The target is a TonB family protein from Bradyrhizobium, and the sequence shown may be only one domain of it. TonB proteins help carry energy from the inner membrane to transporters in the outer membrane.

Target sequence: MSSFQGQMRRAVESALIYPASARATGQHGRARVTFDYLDGRVSGISLSQSSGSSVLDQAALATIRSAHYPPPPPEMSHRTLHLSIFVEFKGGT

The site is the face of a β-sheet, with strand residues around Arg30 to Thr34, Leu47 to Gln49 and Leu81 to Phe86. A helix carrying Gln5, Met8 and Arg9 lies beside it. The surface mixes positive charge, small polar groups and greasy patches.

The binder is a nanobody, numbered sequentially along its chain. Its CDR3 lies along the target strand from Leu81 to Phe86, while CDR2 covers Arg32, Thr34 and Ser48. Every structure and every verdict below is computed; none is measured.

Starting binder: QVQLVESGGGPVEAGGSLRLSCAASGRTLGDSIVAWFRQAPGKEREFLSVLFWENGITSIADSVKGRFTMSRDPAKITVYLQMNGLKPEDTAVYYCAAGRGDSDLFEFRNEDFYDWGQGTQVTVSS

Predicted starting complex, target first:
Amino acid sequence: MSSFQGQMRRAVESALIYPASARATGQHGRARVTFDYLDGRVSGISLSQSSGSSVLDQAALATIRSAHYPPPPPEMSHRTLHLSIFVEFKGGT
Amino acid sequence: QVQLVESGGGPVEAGGSLRLSCAASGRTLGDSIVAWFRQAPGKEREFLSVLFWENGITSIADSVKGRFTMSRDPAKITVYLQMNGLKPEDTAVYYCAAGRGDSDLFEFRNEDFYDWGQGTQVTVSS
Repeated sequence: MSSFQGQMRRAVESALIYPASARATGQHGRARVTFDYLDGRVSGISLSQSSGSSVLDQAALATIRSAHYPPPPPEMSHRTLHLSIFVEFKGGT
Repeated sequence: QVQLVESGGGPVEAGGSLRLSCAASGRTLGDSIVAWFRQAPGKEREFLSVLFWENGITSIADSVKGRFTMSRDPAKITVYLQMNGLKPEDTAVYYCAAGRGDSDLFEFRNEDFYDWGQGTQVTVSS
């Protein structure tokens, strides 16, 4: 796994907030979010696979919008990257 | 394995339009991703567009954004590539490909796709 990919995953994980209402009712799952990344900024954010919970799905979209992304490595600078990342909400871990 | 058959290619004049089809069979697509690629003579395969089969969400390469649109017909288990404003540089063999959507994807590369169609030729004359 490349260093940039690991940095992207850590940025998403660091922004994740498990909704209190979903945690209290035992809701868990993962949502797939597809988006564009260009030089540290994201756009075109879409839910490409539901977690099965609308509360978790909205939290996944919010996570991708709010994450603090690393700068691109030099070979990817000024080039739009097309990403698909699972945002996972693990129950009872 | 998914069987993929492309159609709808052919000659077209610059500025014209074509709609490519890719019919899938063999199994349901489920959470699969389906993509269009193209390969011009002497070049590597180029990613154009991907569709997440489960809900029809698409992503499209910057090089064709605004001109090409990907869509699906779930009843026919078919994806489409609508190509508008065609240019001679769009001349290539166009491929449909299917892959798994169950992991994180950083770019949509050739190796992310396991089932490939035979390709359909698009030739854009000036």

### S103P and F108Y

Does the variant with S103P and F108Y, both in CDR3, show enhanced predicted affinity over the parent, here the starting design? No, it is predicted to be much diminished. In the parent, Ser103 only grazes the target's Ser84 and Phe86, while Phe108 lies against His82 and Ser84. The variant's model gives no dependable placement, so its contacts cannot be compared. Proline's rigidity may disturb the loop, but the two substitutions are not separated. The parent stays.

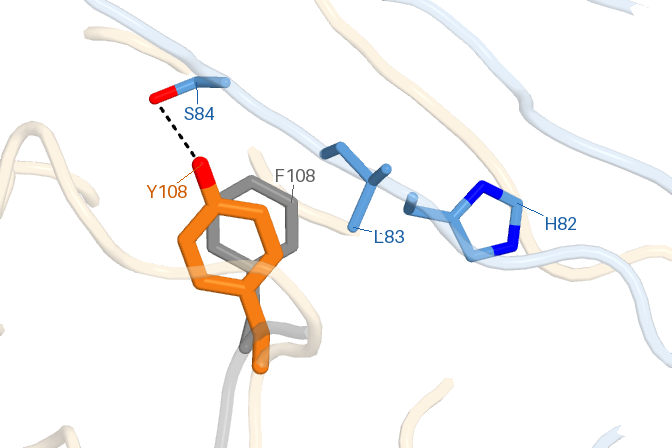
Close-up of F108Y, with the old side chain gray, the new one orange and the target's His82, Leu83 and Ser84 blue. The close-ups each come from a single predicted structure, whose polar contacts are dashed; the text goes by what most predictions agree on, which may be fewer bonds.

### E54L, S103W and L105F

Is complex formation with the target predicted to be favoured or disfavoured by E54L in CDR2 together with S103W and L105F in CDR3? Strongly disfavoured. The parent's Glu54 and Ser103 have only slight contact with the target, but Leu105 pairs backbone to backbone with Ser84 and rests against it. No reliable pose emerges for the variant. The added aromatic bulk may be hard to fit in CDR3, though no single substitution can be blamed. The parent is unchanged.

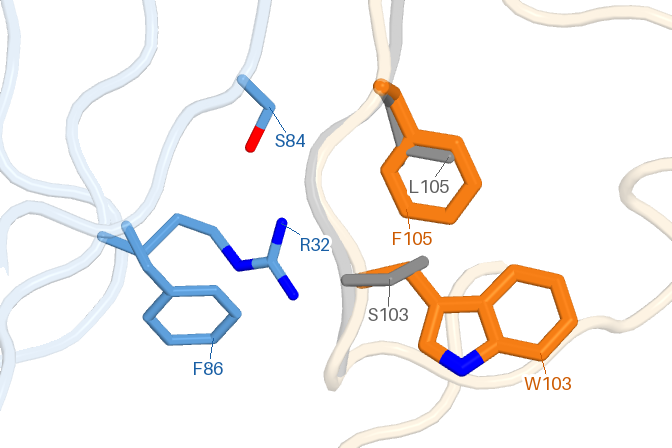
Close-up of L105F and S103W, with the target's Arg32, Ser84 and Phe86.

### E54Y and D102T

Do E54Y in CDR2 and D102T in CDR3 strengthen the predicted binding of the binder to the target? No, predicted binding gets far weaker. Glu54 merely brushes the target's Gln49 in the parent, and Asp102 reaches Arg30 through a backbone hydrogen bond. The variant has no trustworthy pose to show what replaces these. One plausible factor is that D102T removes a negative charge beside a positive arginine. The parent stays.

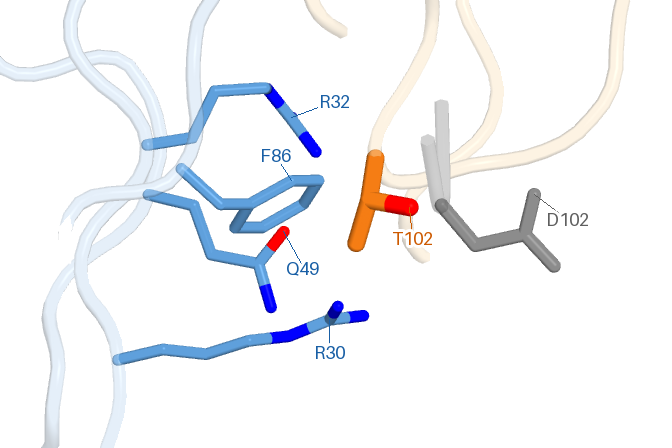
Close-up of D102T, the variant laid onto the earlier design's pose, with the target's Arg30, Arg32, Gln49 and Phe86.

### G101H and L105K

Sort G101H plus L105K, both in CDR3, into one of three predicted bins: stronger binder, weaker binder, or no change. No change, as far as the prediction can tell. In the parent, Gly101 makes a backbone hydrogen bond to Arg32, and Leu105 pairs with Ser84. In the variant neither position holds a steady contact, and the binder sits differently on the target. The contacts at these positions do not explain why the result holds level. The parent is kept.

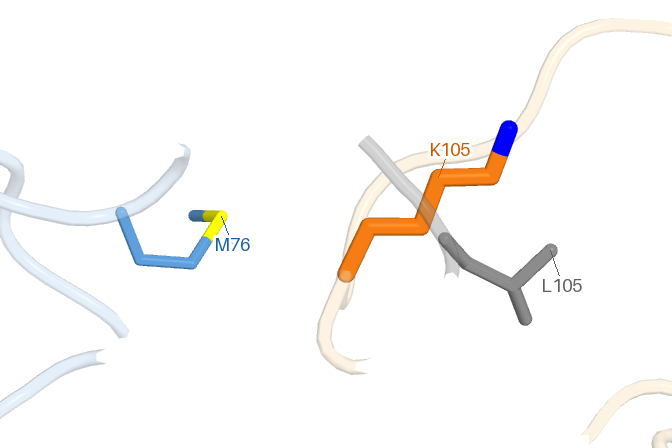
Close-up of L105K, the old binder laid onto the new pose, with the target's Met76.

### G99I, F108Y and E111P

Does the variant with G99I, F108Y and E111P, all in CDR3, enhance the predicted binding of the binder to the target? Yes, it is predicted to enhance binding. Phe108 rests on His82 and Ser84; Tyr108 lies against Thr34, His82 and Leu83, and pairs with His82 through the backbone. Positions 99 and 111 hold no steady target contact before or after.

The pose also shifts. The binder's Asp31, in CDR1, gains a salt bridge with Arg30, while Asn55 loses its contacts with Leu47 and Ser48. The new pairing of opposite charges may help, but the three substitutions share the credit. This variant becomes the parent.

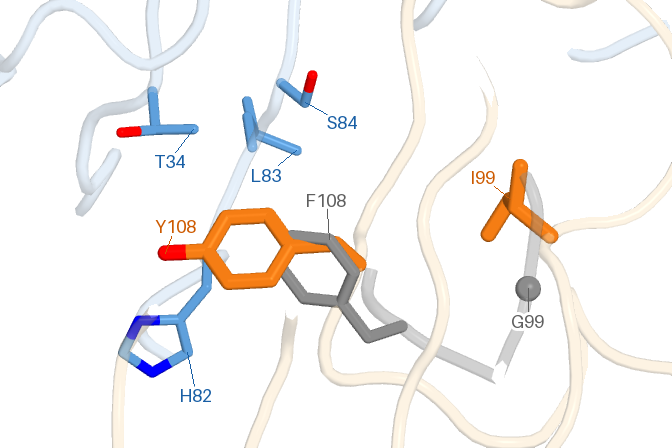
Close-up of F108Y and G99I, with the target's Thr34, His82, Leu83 and Ser84.

### D31S and I33V

Is the variant with D31S and I33V, both in CDR1, predicted to be a stronger binder? Yes, stronger. Yet the contacts thin out: Ser31 keeps hydrogen bonds to Arg32 and Gln49 but loses the salt bridge with Arg30 and the contact with Phe86. Val33 only skims Arg32, where Ile33 rested against it. The listed contacts do not account for the gain, and the substitutions are not isolated. Both are carried forward in the new parent.

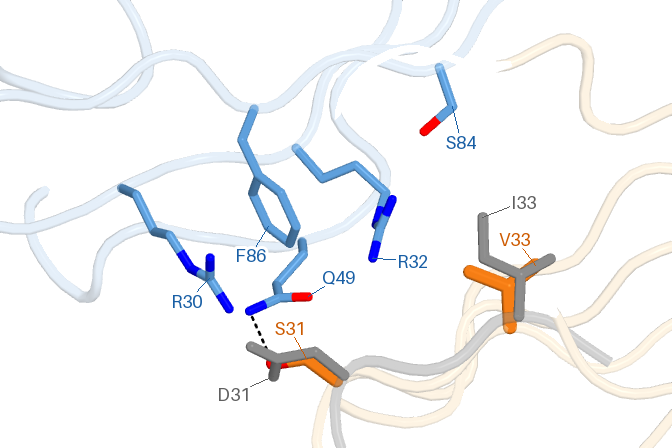
Close-up of D31S and I33V, with the target's Arg30, Arg32, Gln49, Ser84 and Phe86.

### E54N and Y108G

Does the variant with E54N in CDR2 and Y108G in CDR3 show enhanced predicted affinity over the parent? No, predicted affinity is diminished. Asn54 still rests on Gln49, as Glu54 did. Gly108 keeps the backbone pairing with His82 but gives up the side-chain contacts with Thr34, His82 and Leu83. Glycine has no side chain to cover that patch, which probably contributes, although E54N came along too. The parent stays.

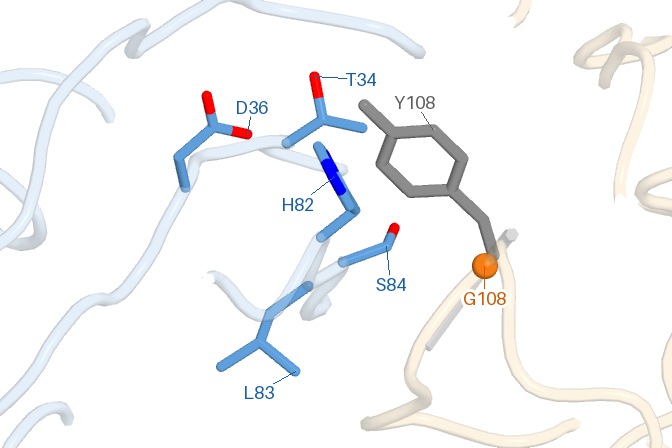
Close-up of Y108G, with the target's Thr34, Asp36, His82, Leu83 and Ser84.

### S31D and S103P

Is complex formation predicted to be favoured or disfavoured by S31D in CDR1 with S103P in CDR3? Favoured. Asp31 forms a salt bridge with Arg30 and keeps the backbone hydrogen bond to Arg32, while giving up the one to Gln49. Position 103 remains marginal, with Ser103 grazing Arg32 and Pro103 grazing Phe86. Asp102 now forms a salt bridge with Arg30 as well. Extra negative charge near this arginine is a likely help, but the pair is credited together. Both substitutions enter the new parent.

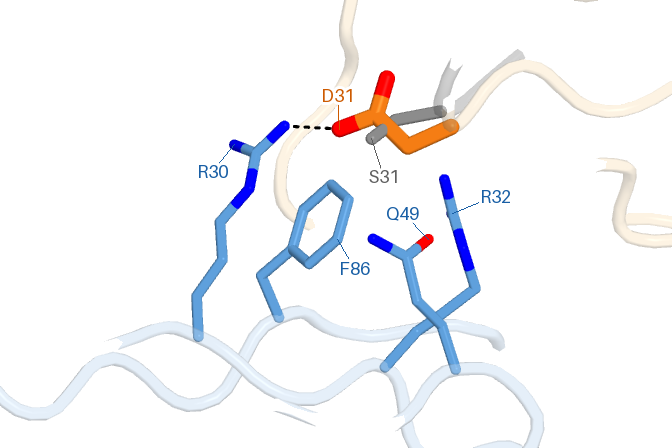
Close-up of S31D, with the target's Arg30, Arg32, Gln49 and Phe86.

### F106K, E107W and R109K

Do F106K, E107W and R109K, all in CDR3, strengthen the predicted binding of the binder to the target? No, it gets far weaker. The parent's Phe106 pairs with Ser84 and rests on it, Glu107 forms a salt bridge with Arg79 and touches Leu83, and Arg109 lies on His82. The variant yields no confident placement. Losing the negative charge that faces Arg79 may matter, but the three changes cannot be untangled. The parent is retained.

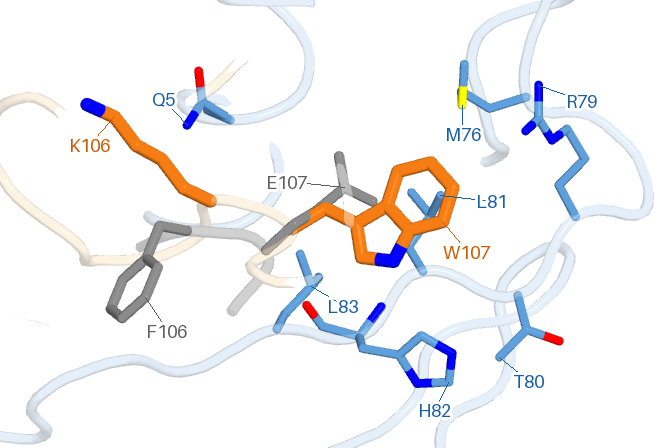
Close-up of E107W and F106K, with the target's Gln5, Met76, Arg79, Thr80, Leu81, His82 and Leu83.

### V33I and R109N

Sort V33I in CDR1 plus R109N in CDR3 into one of three predicted bins: stronger binder, weaker binder, or no change. Weaker binder. Ile33 rests more fully on Arg32 than Val33 does, and Asn109 still lies against His82. Elsewhere, however, Asp31 loses both its salt bridge with Arg30 and its hydrogen bond to Arg32. Losing that charge pair could outweigh the new contacts, including hydrogen bonds from Glu54 and Asn55. The parent stays.

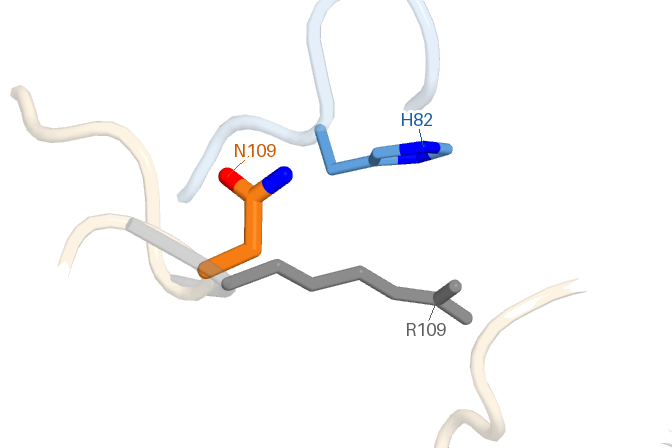
Close-up of R109N, with the target's His82.

### V33S and D102R

Does the variant with V33S in CDR1 and D102R in CDR3 enhance the predicted binding of the binder to the target? No, it is predicted to reduce binding greatly. Asp102 forms a salt bridge with Arg30; Arg102 instead places like charge close to it. The pose shifts, Ser33 loses even the slight touch on Arg32, and Asp104 loses its backbone pairing with Phe86. Charge repulsion is a likely contributor, though V33S is not ruled out. The parent is unchanged.

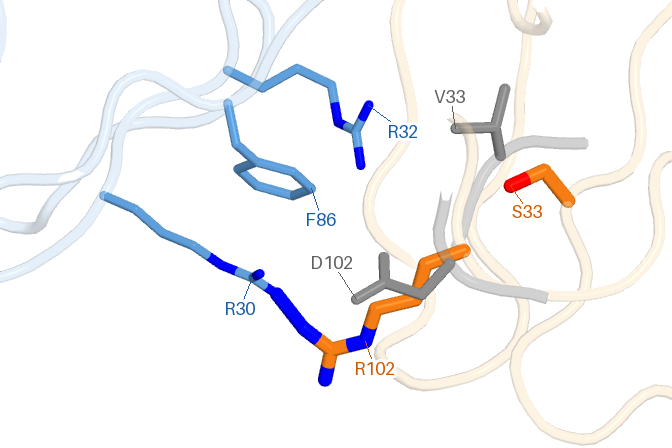
Close-up of D102R and V33S, with the target's Arg30, Arg32 and Phe86.

### P103A, F106R and Y108F

Is the variant with P103A, F106R and Y108F, all in CDR3, predicted to be a stronger binder? No, it is predicted to be a much weaker one. In the parent, Pro103 just grazes Phe86, Phe106 pairs with Ser84, and Tyr108 covers Thr34, His82 and Leu83. The variant's pose is too uncertain to read. Swapping aromatic Phe106 for a charged arginine may be costly, but the substitutions arrive together. The parent stays.

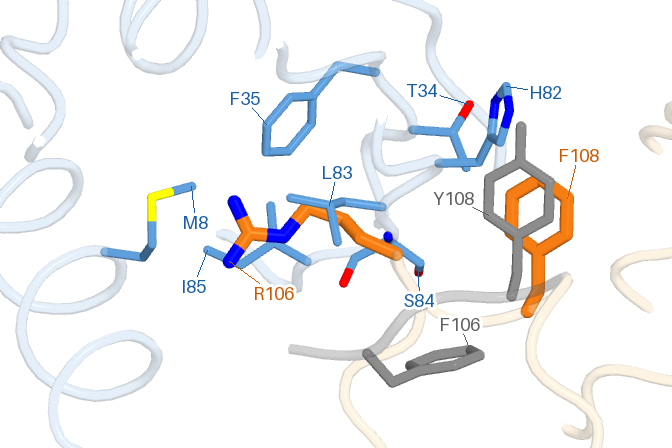
Close-up of Y108F and F106R, the variant laid onto the earlier design's pose, with the target's Met8, Thr34, Phe35, His82, Leu83, Ser84 and Ile85.

### D31N and L105N

Does the variant with D31N in CDR1 and L105N in CDR3 show enhanced predicted affinity over the parent? No, predicted affinity is greatly diminished. Asn31 touches Gln49 but loses the salt bridge with Arg30 and the hydrogen bond to Arg32. Leu105 rests on Gln5, Met8 and Ile85; Asn105 gains hydrogen bonds to Gln5 but no longer reaches Met8. Losing a charge at one position and greasy surface at the other fits the drop, without showing which matters more. The parent is kept.

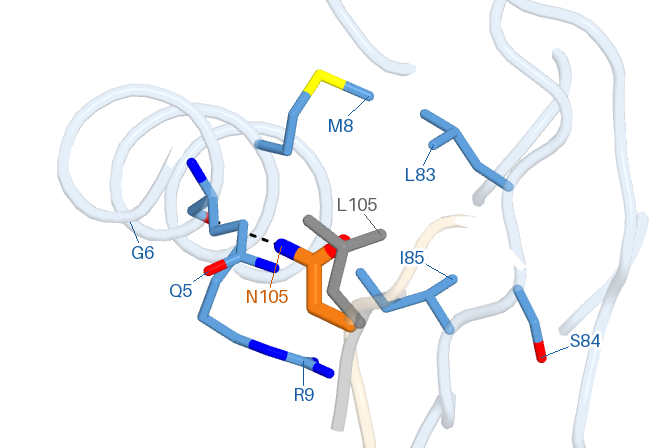
Close-up of L105N, with the target's Gln5, Gly6, Met8, Arg9, Leu83, Ser84 and Ile85.

### F52Q and L105N

Is complex formation predicted to be favoured or disfavoured by F52Q in CDR2 with L105N in CDR3? Strongly disfavoured. The parent's Phe52 lies across Arg32, Thr34 and Ser48, and Leu105 fills the patch by Gln5, Met8 and Ile85. Both replacements are polar, and no firm pose is predicted. Losing hydrophobic surface at both places is a reasonable explanation, but their shares are unknown. The parent stays.

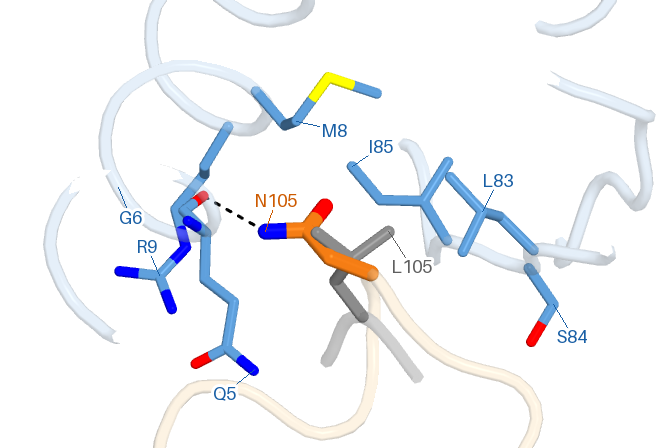
Close-up of L105N beside the target's Gln5, Gly6, Met8, Arg9, Leu83, Ser84 and Ile85.

### D31E, D104S and Y108F

Do D31E in CDR1 and D104S and Y108F in CDR3 strengthen the predicted binding of the binder to the target? No, predicted binding stays about the same. Glu31 keeps the salt bridge with Arg30 and adds contact with Gln49. Ser104 loses the salt bridge with Arg9 but keeps the backbone pairing with Phe86. Phe108 holds every contact Tyr108 had, so the aromatic ring may be what counts there. Gains and losses may cancel. The parent is retained.

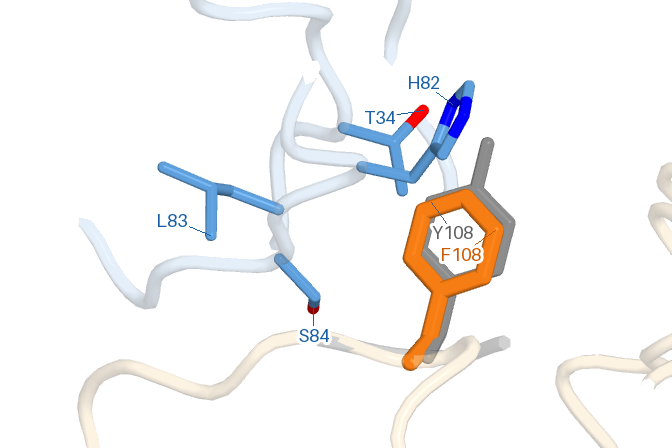
Close-up of Y108F, with the target's Thr34, His82, Leu83 and Ser84.

### D102N and L105E

Sort D102N plus L105E, both in CDR3, into one of three predicted bins: stronger binder, weaker binder, or no change. Weaker binder, by a large margin. Asn102 only grazes Arg30, Arg32 and Phe86, without the salt bridge. Glu105 gains a salt bridge with Arg9 and still touches Ile85, but leaves Gln5 and Met8. The new charge pair apparently does not make up for what the two substitutions lose together. The parent stays.

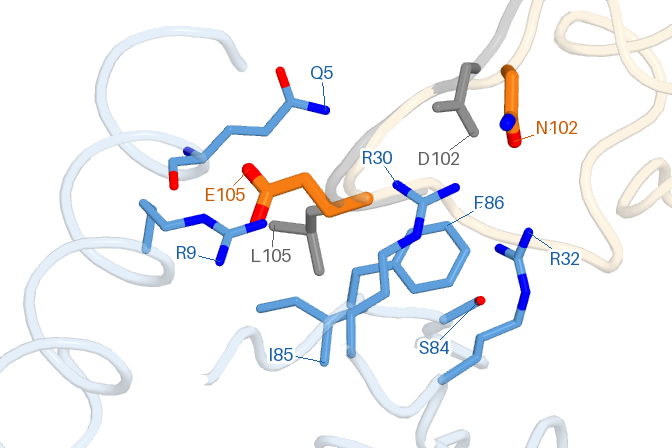
Close-up of L105E and D102N, with the target's Gln5, Arg9, Arg30, Arg32, Ser84, Ile85 and Phe86.

### What the site asks of a binder

The best design overall is the variant that brought in S31D and S103P. It differs from the start by I33V, G99I, S103P, F108Y and E111P, with Asp31 restored, and is predicted to bind far better.

Final binder: QVQLVESGGGPVEAGGSLRLSCAASGRTLGDSVVAWFRQAPGKEREFLSVLFWENGITSIADSVKGRFTMSRDPAKITVYLQMNGLKPEDTAVYYCAAIRGDPDLFEYRNPDFYDWGQGTQVTVSS

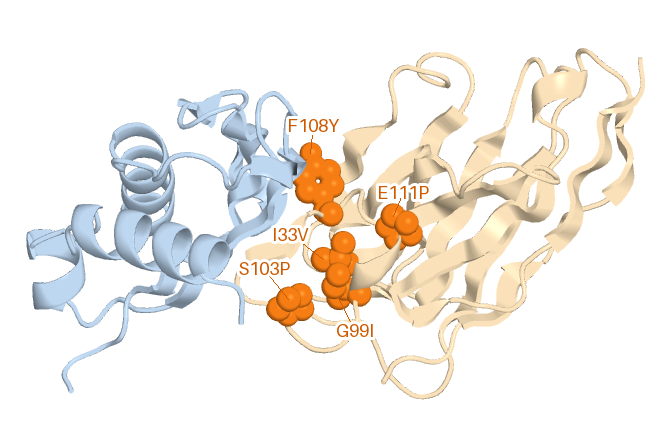
The whole final complex, with the target pale blue, the binder pale orange and the side chains that differ from the start as orange spheres.

The predictions favor negative charge facing the target's arginines. Asp102 pairs with Arg30, and threonine, arginine and asparagine there all appear in much weaker variants, always with a partner change. Asp31 also pairs with Arg30, and glutamate can keep that contact; still, serine came with a gain alongside I33V, so the charge is helpful rather than proven essential. Glu107 facing Arg79 looks worth keeping. Asp104 facing Arg9 may be more negotiable.

They also favor greasy or aromatic side chains at a few positions: Leu105 by Gln5, Met8 and Ile85, Phe52 over Arg32, Thr34 and Ser48, and Phe106 at Ser84. At 108, an aromatic ring suits Thr34, His82 and Leu83, with tyrosine and phenylalanine making the same contacts in the final pose.

What to avoid, on these predictions, is positive charge near Arg30, polar or acidic replacements for Leu105 in the final pose, and glycine at 108. Context matters too: S103P appears in both a failing and a winning combination. The benefits of Ile99, Pro111 and Val33 remain unexplained by contacts, and because every variant combined substitutions, each of these lessons is a lead to test singly.